# Reading a nanobody interface with a Streptomyces oxidoreductase

The target is a TIGR03618 family F420-dependent PPOX class oxidoreductase from an unclassified Streptomyces, possibly one domain of it: MSRRATPGLSAVARSFLTGPRTATLATLRPDDTPHVTPVRFAFDAATGLVRVTTQAGARKARNVAAGGPAARIALCQADGIRWVTLEGRATVTHDPAHLAEAVRRYTERYRTPPHDPPDLVVIEIAVDRALSLNL

The starting binder is a 118-residue nanobody: QVQLQESGGGLVQPGGSLRLSCAASGSTSSIDDMGWYRQVPGKERELVATIFSDGDTIFADSARGRFTISRGNAKNTVYLQMNNLKPEDTAVYYCWSATIRGRYTQTWGQGTQVTVSS

In silico complex, binder last:
Amino acid sequence: MSRRATPGLSAVARSFLTGPRTATLATLRPDDTPHVTPVRFAFDAATGLVRVTTQAGARKARNVAAGGPAARIALCQADGIRWVTLEGRATVTHDPAHLAEAVRRYTERYRTPPHDPPDLVVIEIAVDRALSLNL
Amino acid sequence: QVQLQESGGGLVQPGGSLRLSCAASGSTSSIDDMGWYRQVPGKERELVATIFSDGDTIFADSARGRFTISRGNAKNTVYLQMNNLKPEDTAVYYCWSATIRGRYTQTWGQGTQVTVSS
Repeated sequence: MSRRATPGLSAVARSFLTGPRTATLATLRPDDTPHVTPVRFAFDAATGLVRVTTQAGARKARNVAAGGPAARIALCQADGIRWVTLEGRATVTHDPAHLAEAVRRYTERYRTPPHDPPDLVVIEIAVDRALSLNL
Repeated sequence: QVQLQESGGGLVQPGGSLRLSCAASGSTSSIDDMGWYRQVPGKERELVATIFSDGDTIFADSARGRFTISRGNAKNTVYLQMNNLKPEDTAVYYCWSATIRGRYTQTWGQGTQVTVSS
């Protein structure tokens, strides 16, 4: 698999994204109002994917599913005045191979398995835009 | 559906070794990942080591270089070899497994005490 850089991210910004910090995820409800909650995530710089595990019934998962292939969402990790926002199109899947990868990366980042609701899914964000400050 | 049974805990002197074993029963063909976590009273469970379905492993920093993790031939047993044990390794050690096919589920064992003291 060939390695490629995520657009708009410096080496410092990538290093900032490797710690076990939480982030804020923004999705749109069907009525175009924002939904914003803290999440745990893992960023794969080699593929440009962000993975967020959640339950299928969660608002964020339903928002992504309702938006279809055009759904755009944003994730922001901040530490004081330093922050990175990752934006892209997202999908929701329960495919076992995708779940296995999400669980592995979650465990590597947070040193614990994710919470195991009976309907665990993964939101996958294909990052195509990045914003950062003080990094 | 999956049940986990730990064995091999006990009292050991500093510098000693223990081998923990965990046997899964029930729907064991569906198990993808297995591992070990530990808990000191008053603290949260923390990772010791995980072995994934493809054989890759991760370790807590405190365990790296001293502990090894392996699976048995049938892949329904996981072992933790703990060498050069220290008093700070004293904890209840829990076996953990995950099934990802179909529904993601986790199973925890009842725990086995490891005590490292002179």

Residues are numbered sequentially along each chain, with no antibody numbering scheme. Every structure here is a computed model, and every binding outcome is a prediction drawn from those models.

The target site comprises a helical face from P96 to E108, a proline-rich loop from R111 to P118, and L120 on a strand. The binder's CDR2 meets target R104, T107, E108 and R111. Its CDR3 spans the start of the helix and the proline-rich loop, while framework residues Y37 and L47 rest against target P113 and R111, respectively.

## Step 1: I100D

Problem: Is the I100D variant predicted to be a stronger binder than the starting design?

Solution: No, it is predicted to be far weaker. In CDR3, I100 packs against target P96, L99 and A100, and with aspartate the complex cannot be modelled reliably. This nonpolar patch probably offers a charged group nothing in return for the water it must shed.

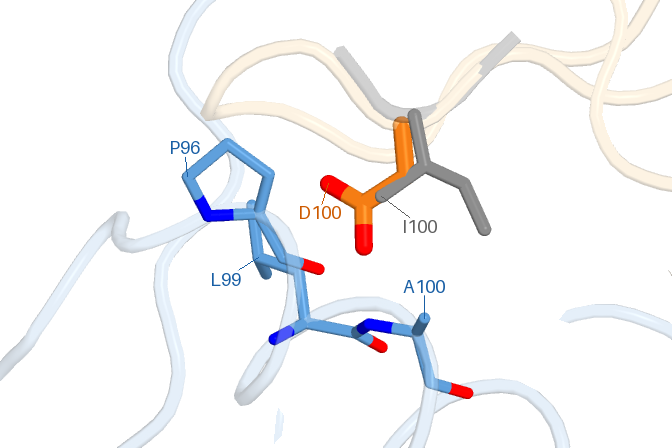
I100D is overlaid on the earlier pose beside P96, L99 and A100, with the old side chain gray, the new one orange and target residues blue. Each close-up shows one of several predicted models, with close polar atoms joined by dashes; the text follows the consensus of the predictions, so the two can differ.

## Step 2: Y104L

Problem: How does Y104L look for predicted binding?

Solution: Poor; predicted binding deteriorates sharply. The CDR3 tyrosine lies between helix and loop, touching target V103, P114, D116 and L120. The leucine variant has no dependable placement, which suggests that hydrophobicity alone cannot replace the ring's reach and flat surface.

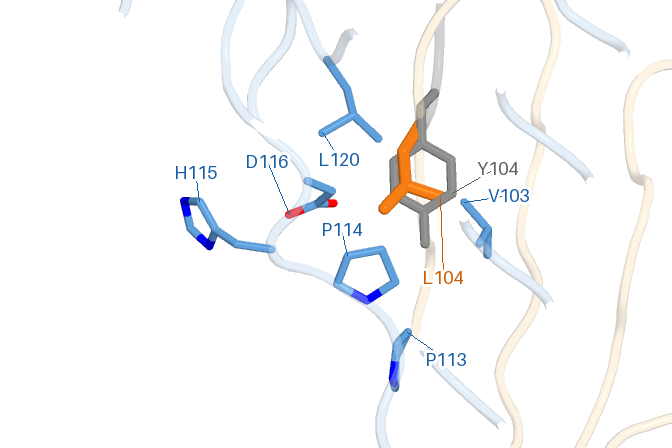
Y104L is overlaid on the earlier pose near target V103, P114, D116 and L120.

## Step 3: T105R

Problem: Claim: the T105R variant and the best design so far are predicted to bind about equally. True or false?

Solution: False; the variant is predicted to bind better. Threonine and arginine both merely graze target D116 from this CDR3 position, so a new salt bridge is not the explanation. Neighboring Y104, however, gains a hydrogen bond to the backbone of target P114, hinting at a better-seated CDR3. T105R is carried forward.

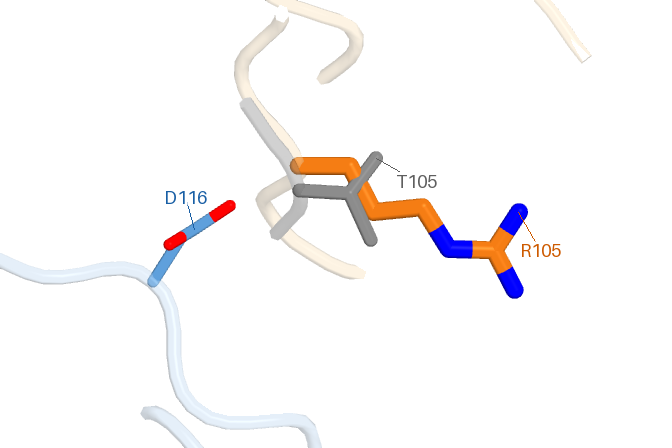
T105R is shown beside target D116.

## Step 4: R103A

Problem: Consider R103A. Does it raise, lower or preserve predicted binding?

Solution: It lowers it. The long CDR3 arginine lies against target P118, which alanine hardly reaches. Binder R105 moves onto P118, but Y37 loses a contact with target T112. The rearrangement apparently fails to make up for the missing side chain.

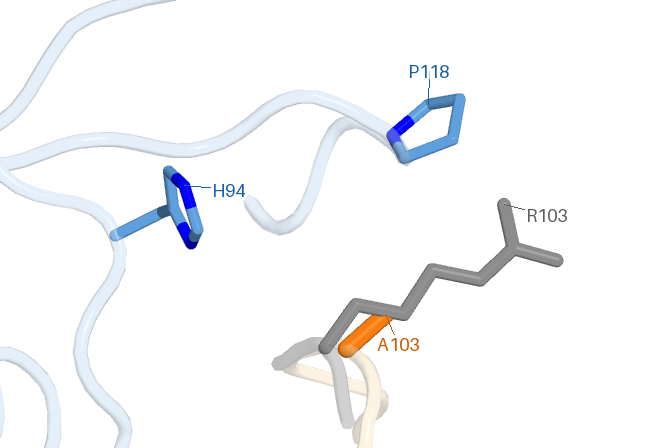
R103A is shown with target H94 and P118.

## Step 5: Y104K/Q106T

Problem: Is predicted binding worse or better with Y104K/Q106T?

Solution: Much worse. Y104 packs across the site, while its CDR3 neighbor Q106 rests on target P113 and hydrogen-bonds to D116 and the P114 backbone. The variant yields no trustworthy complex. Lysine lacks the ring and threonine lacks glutamine's reach, but their effects cannot be separated here.

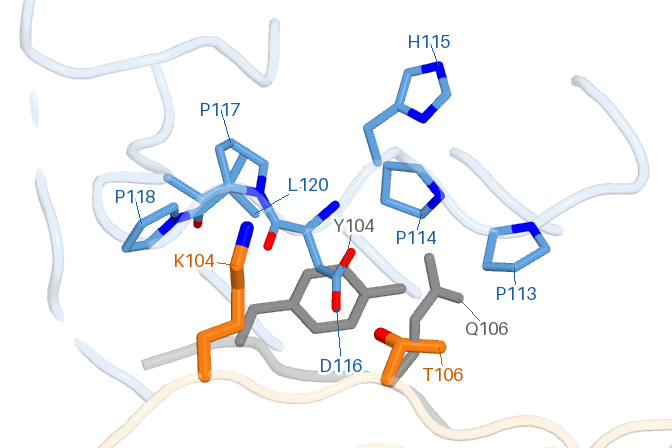
Y104K/Q106T is overlaid on the earlier pose along target P113 to P118 and L120.

## Step 6: F52L/D56Y

Problem: Is the F52L/D56Y variant expected to be a stronger binder?

Solution: No, it is expected to be much weaker. Both CDR2 residues engage target R104, F52 by packing and D56 through a salt bridge. After the mutations, the binder's position is uncertain. An aromatic face and a negative charge both suit arginine, so either loss could be responsible.

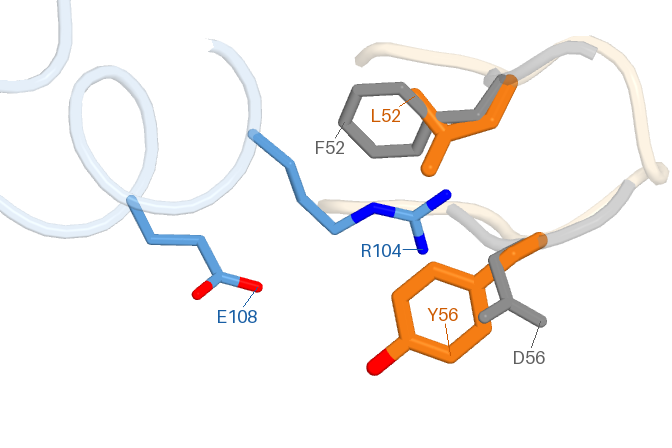
F52L/D56Y is overlaid on the earlier pose near target R104 and E108.

## Step 7: Q106H

Problem: How does Q106H look for modelled binding?

Solution: Unremarkable, with modelled binding essentially unchanged. Histidine keeps the packing on target P113 and D116 and the bond from its own backbone to D116. Glutamine's side-chain hydrogen bonds disappear, as does the bond from Y104 to target P114, so these seem dispensable in this variant. Q106 stays.

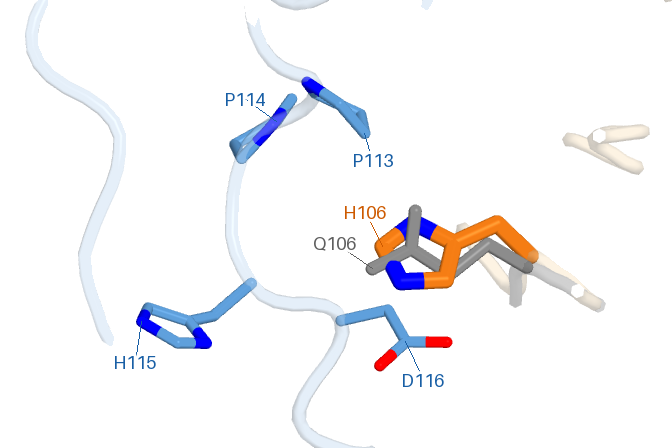
Q106H is shown against target P113, P114, H115 and D116.

## Step 8: R103K

Problem: Claim: the R103K variant and the best design so far have about equal predicted binding. True or false?

Solution: False; the variant is predicted to bind far worse. Lysine keeps the charge but only brushes target P118, where arginine packs, and Y104 loses its hydrogen bond to target P114. Arginine's broad, flat tip may matter more than charge alone. The contacts do not explain why lysine fares even worse than alanine.

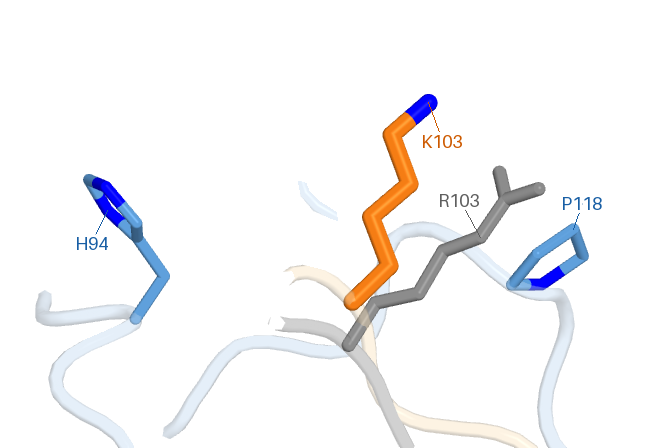
R103K is shown with target H94 and P118.

## Step 9: D54A/F59Y

Problem: Consider D54A/F59Y. Does it raise, lower or preserve computed binding?

Solution: It roughly preserves it. In CDR2, alanine gives up D54's salt bridge to target R104, perhaps tolerably because D56 remains. Position 59 bonds to target R111 through its backbone, which tyrosine does just as phenylalanine did. Offsetting effects remain possible, and neither mutation is kept.

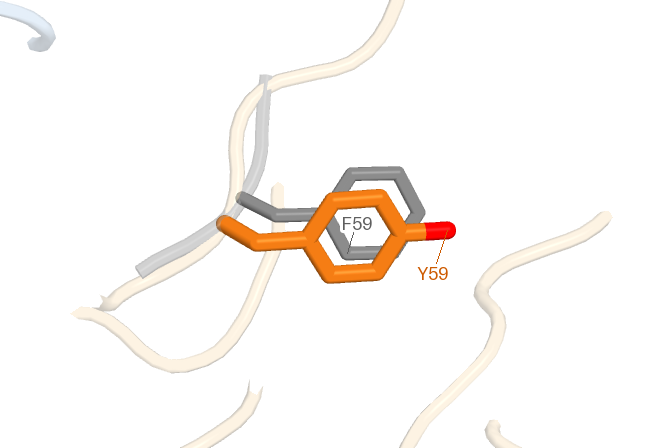
F59Y is shown with no target residue close enough to be drawn.

## Step 10: I100L

Problem: Is modelled binding worse or better with I100L?

Solution: Far worse. Leucine retains isoleucine's contact with target A100 but loses P96 and L99, and Y104 loses its hydrogen bond to target P114. These side chains are isomers that branch at different carbons, so the patch appears to select for shape as well as hydrophobicity.

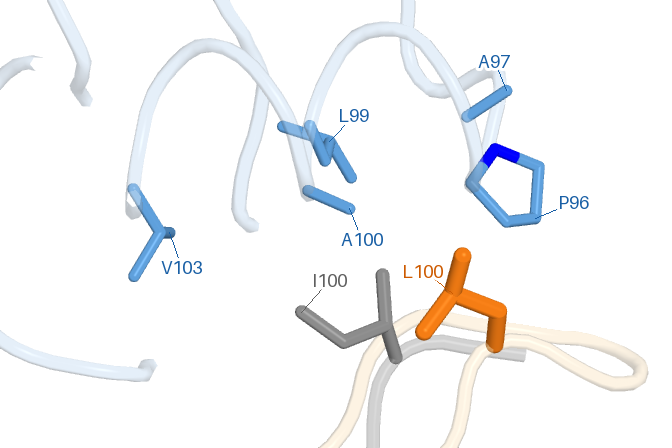
I100L is shown near target P96, L99, A100 and V103.

## Step 11: I58L

Problem: Is the I58L variant predicted to be a stronger binder?

Solution: No, it is predicted to bind about as well. Both side chains pack on target T107 and E108 from CDR2. The same swap that is so costly at position 100 passes here, probably because this part of the helix demands a less exact fit. I58 stays.

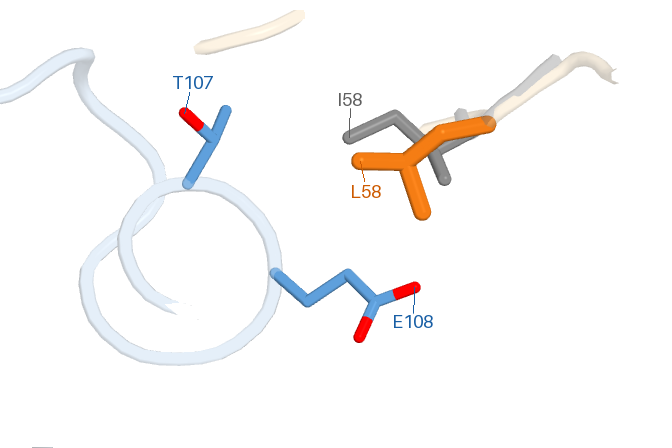
I58L is shown against target T107 and E108.

## Step 12: Y104I

Problem: How does Y104I look for predicted binding?

Solution: Poor; predicted binding falls steeply. Tyrosine touches target V103, L120 and the stretch from P114 to D116, and hydrogen-bonds to the P114 backbone. Isoleucine, like leucine, leaves the complex unresolved. Both probably lack the length and flatness to span these surfaces, and neither has a hydroxyl.

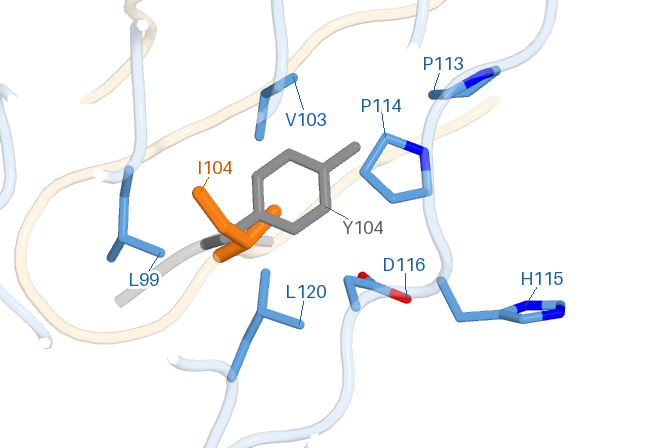
Y104I is overlaid on the earlier pose near target V103, P114, H115, D116 and L120.

## Step 13: D54I/D56M

Problem: Claim: the D54I/D56M variant and the best design so far are expected to bind about equally. True or false?

Solution: False; the variant is expected to bind much worse. Both salt-bridge partners of target R104 become nonpolar, and no reliable binding arrangement emerges. Together with step 9, this suggests that R104 needs an acidic partner, although the bulk of the new side chains could also interfere.

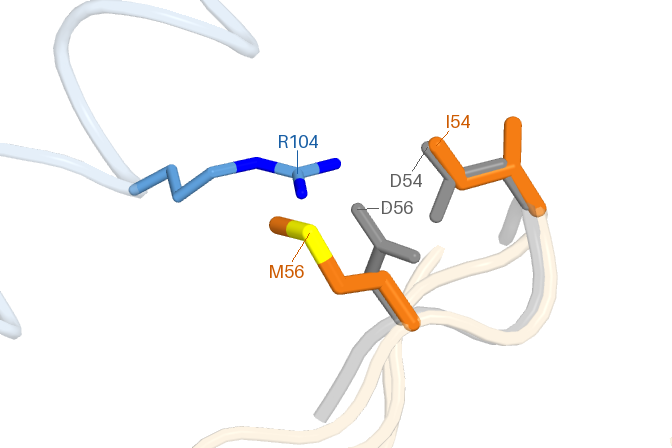
D54I/D56M is overlaid on the earlier pose beside target R104.

## Step 14: R101S/G102P

Problem: Consider R101S/G102P. Does it raise, lower or preserve predicted binding?

Solution: It raises it. Neither original CDR3 residue makes lasting contact with the target. Serine now packs on target P96, while proline remains out of contact but may stiffen the loop in a useful shape. The credit belongs to the pair, and both mutations join T105R in the best design so far.

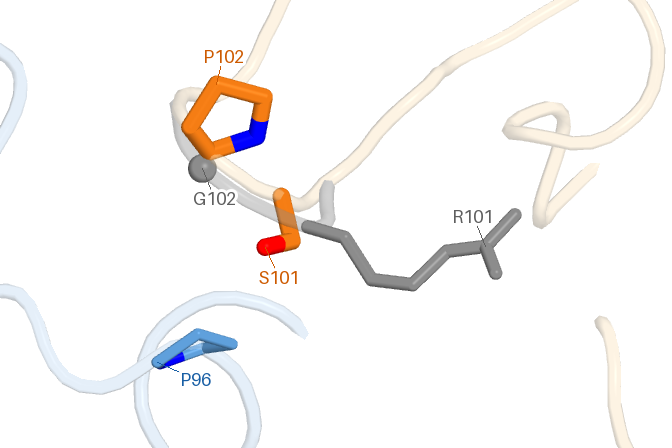
R101S/G102P is shown near target P96.

## Step 15: F52L/R105A

Problem: Is computed binding worse or better with F52L/R105A?

Solution: Considerably worse. The mutations remove the ring that lies against target R104 and the arginine that skims target D116, and the variant cannot be placed with confidence. F52L appears in step 6 too, which casts suspicion on it, but R105A also removes the side chain that helped in step 3.

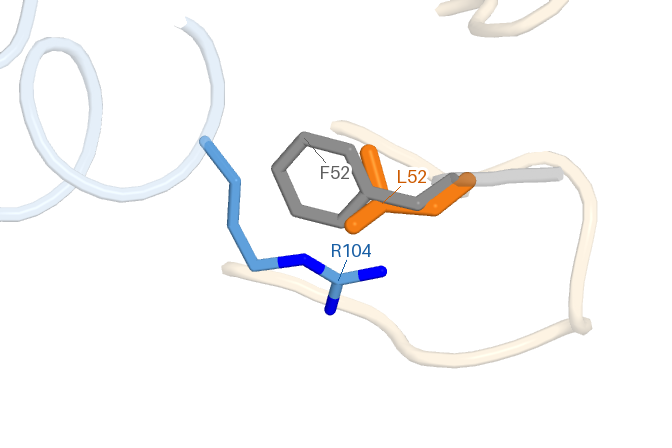
F52L is overlaid on the earlier pose beside target R104.

## Step 16: I58L/R103E

Problem: Is the I58L/R103E variant predicted to be a stronger binder?

Solution: No, it is predicted to be far weaker. I58 packs on target T107 and E108, and R103 on target P118; the variant gives no credible complex. Because I58L alone is neutral in step 11, R103E is the likelier cause. It removes arginine's shape and reverses its charge.

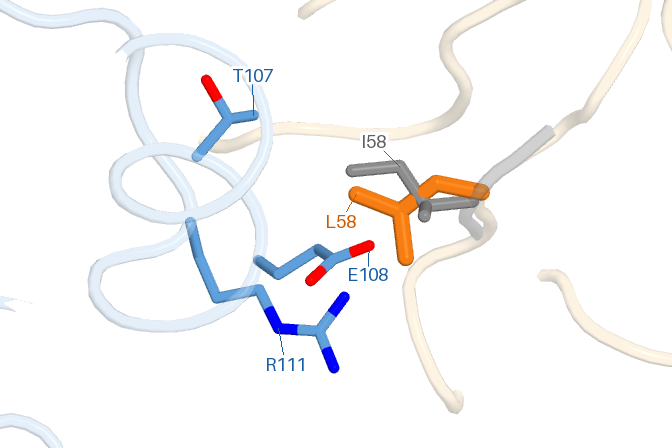
I58L is overlaid on the earlier pose near target T107, E108 and R111.

## Step 17: I100H/R103Y

Problem: How does I100H/R103Y look for modelled binding?

Solution: Poor; modelled binding deteriorates greatly. Histidine keeps target A100 but loses P96, and tyrosine gives up arginine's contact with target P118. Binder S101 also leaves P96, and Y104 loses both its packing and its hydrogen bond at target P114. New contacts from Y37 to target T107 and Y104 to target A100 suggest a shifted, poorer fit, which either mutation could cause.

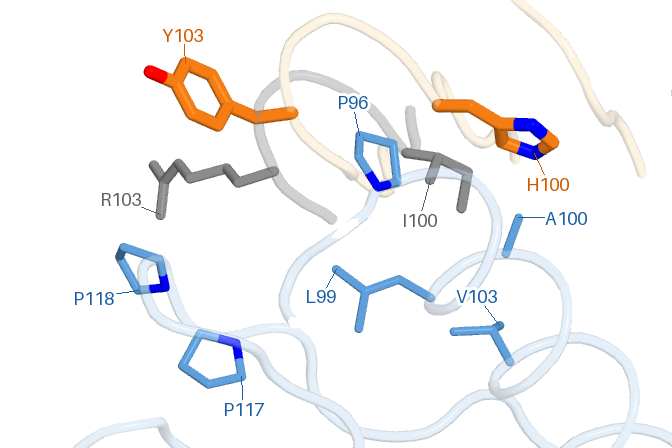
I100H/R103Y is shown near target P96, L99, A100, V103, P117 and P118.

## The resulting design

The best design overall carries R101S/G102P/T105R. It is predicted to bind far better than the starting nanobody, and its interface is modelled with confidence.

Its sequence is: QVQLQESGGGLVQPGGSLRLSCAASGSTSSIDDMGWYRQVPGKERELVATIFSDGDTIFADSARGRFTISRGNAKNTVYLQMNNLKPEDTAVYYCWSATISPRYRQTWGQGTQVTVSS

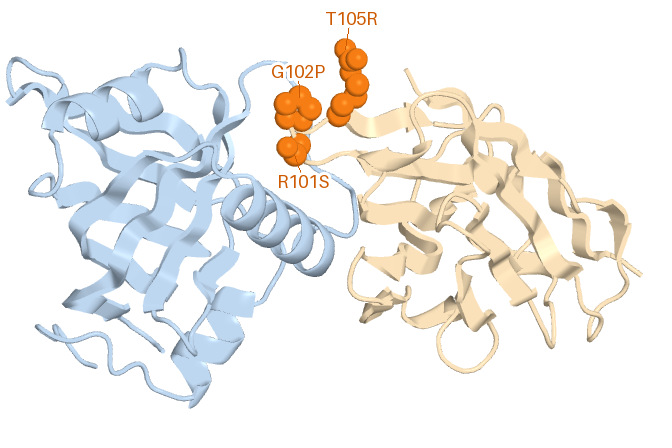
The whole final complex shows the target in pale blue and the binder in pale orange, with side chains that differ from the start as orange spheres.

## What this target wants

The predictions favor a closely fitted CDR3: isoleucine at binder position 100 against target P96 and A100, arginine at 103 against P118, and tyrosine at 104 between V103, L120 and the proline-rich loop. The gains come from the residues between these anchors, with serine and proline together at 101 and 102 and arginine at 105. Position 106 accepts glutamine or histidine against target P113 and D116.

In CDR2, the predictions favor keeping F52 and an acidic partner for target R104, although neither F52 nor D56 is tested alone. There is more latitude at 58, where leucine serves, and at 54 and 59, where D54A/F59Y is tolerated.

The changes to avoid are a charge at 100, an aliphatic side chain at 104, replacement of R103, and removal of both CDR2 aspartates. At the anchors, even swaps as conservative as I100L and R103K are predicted to cost heavily.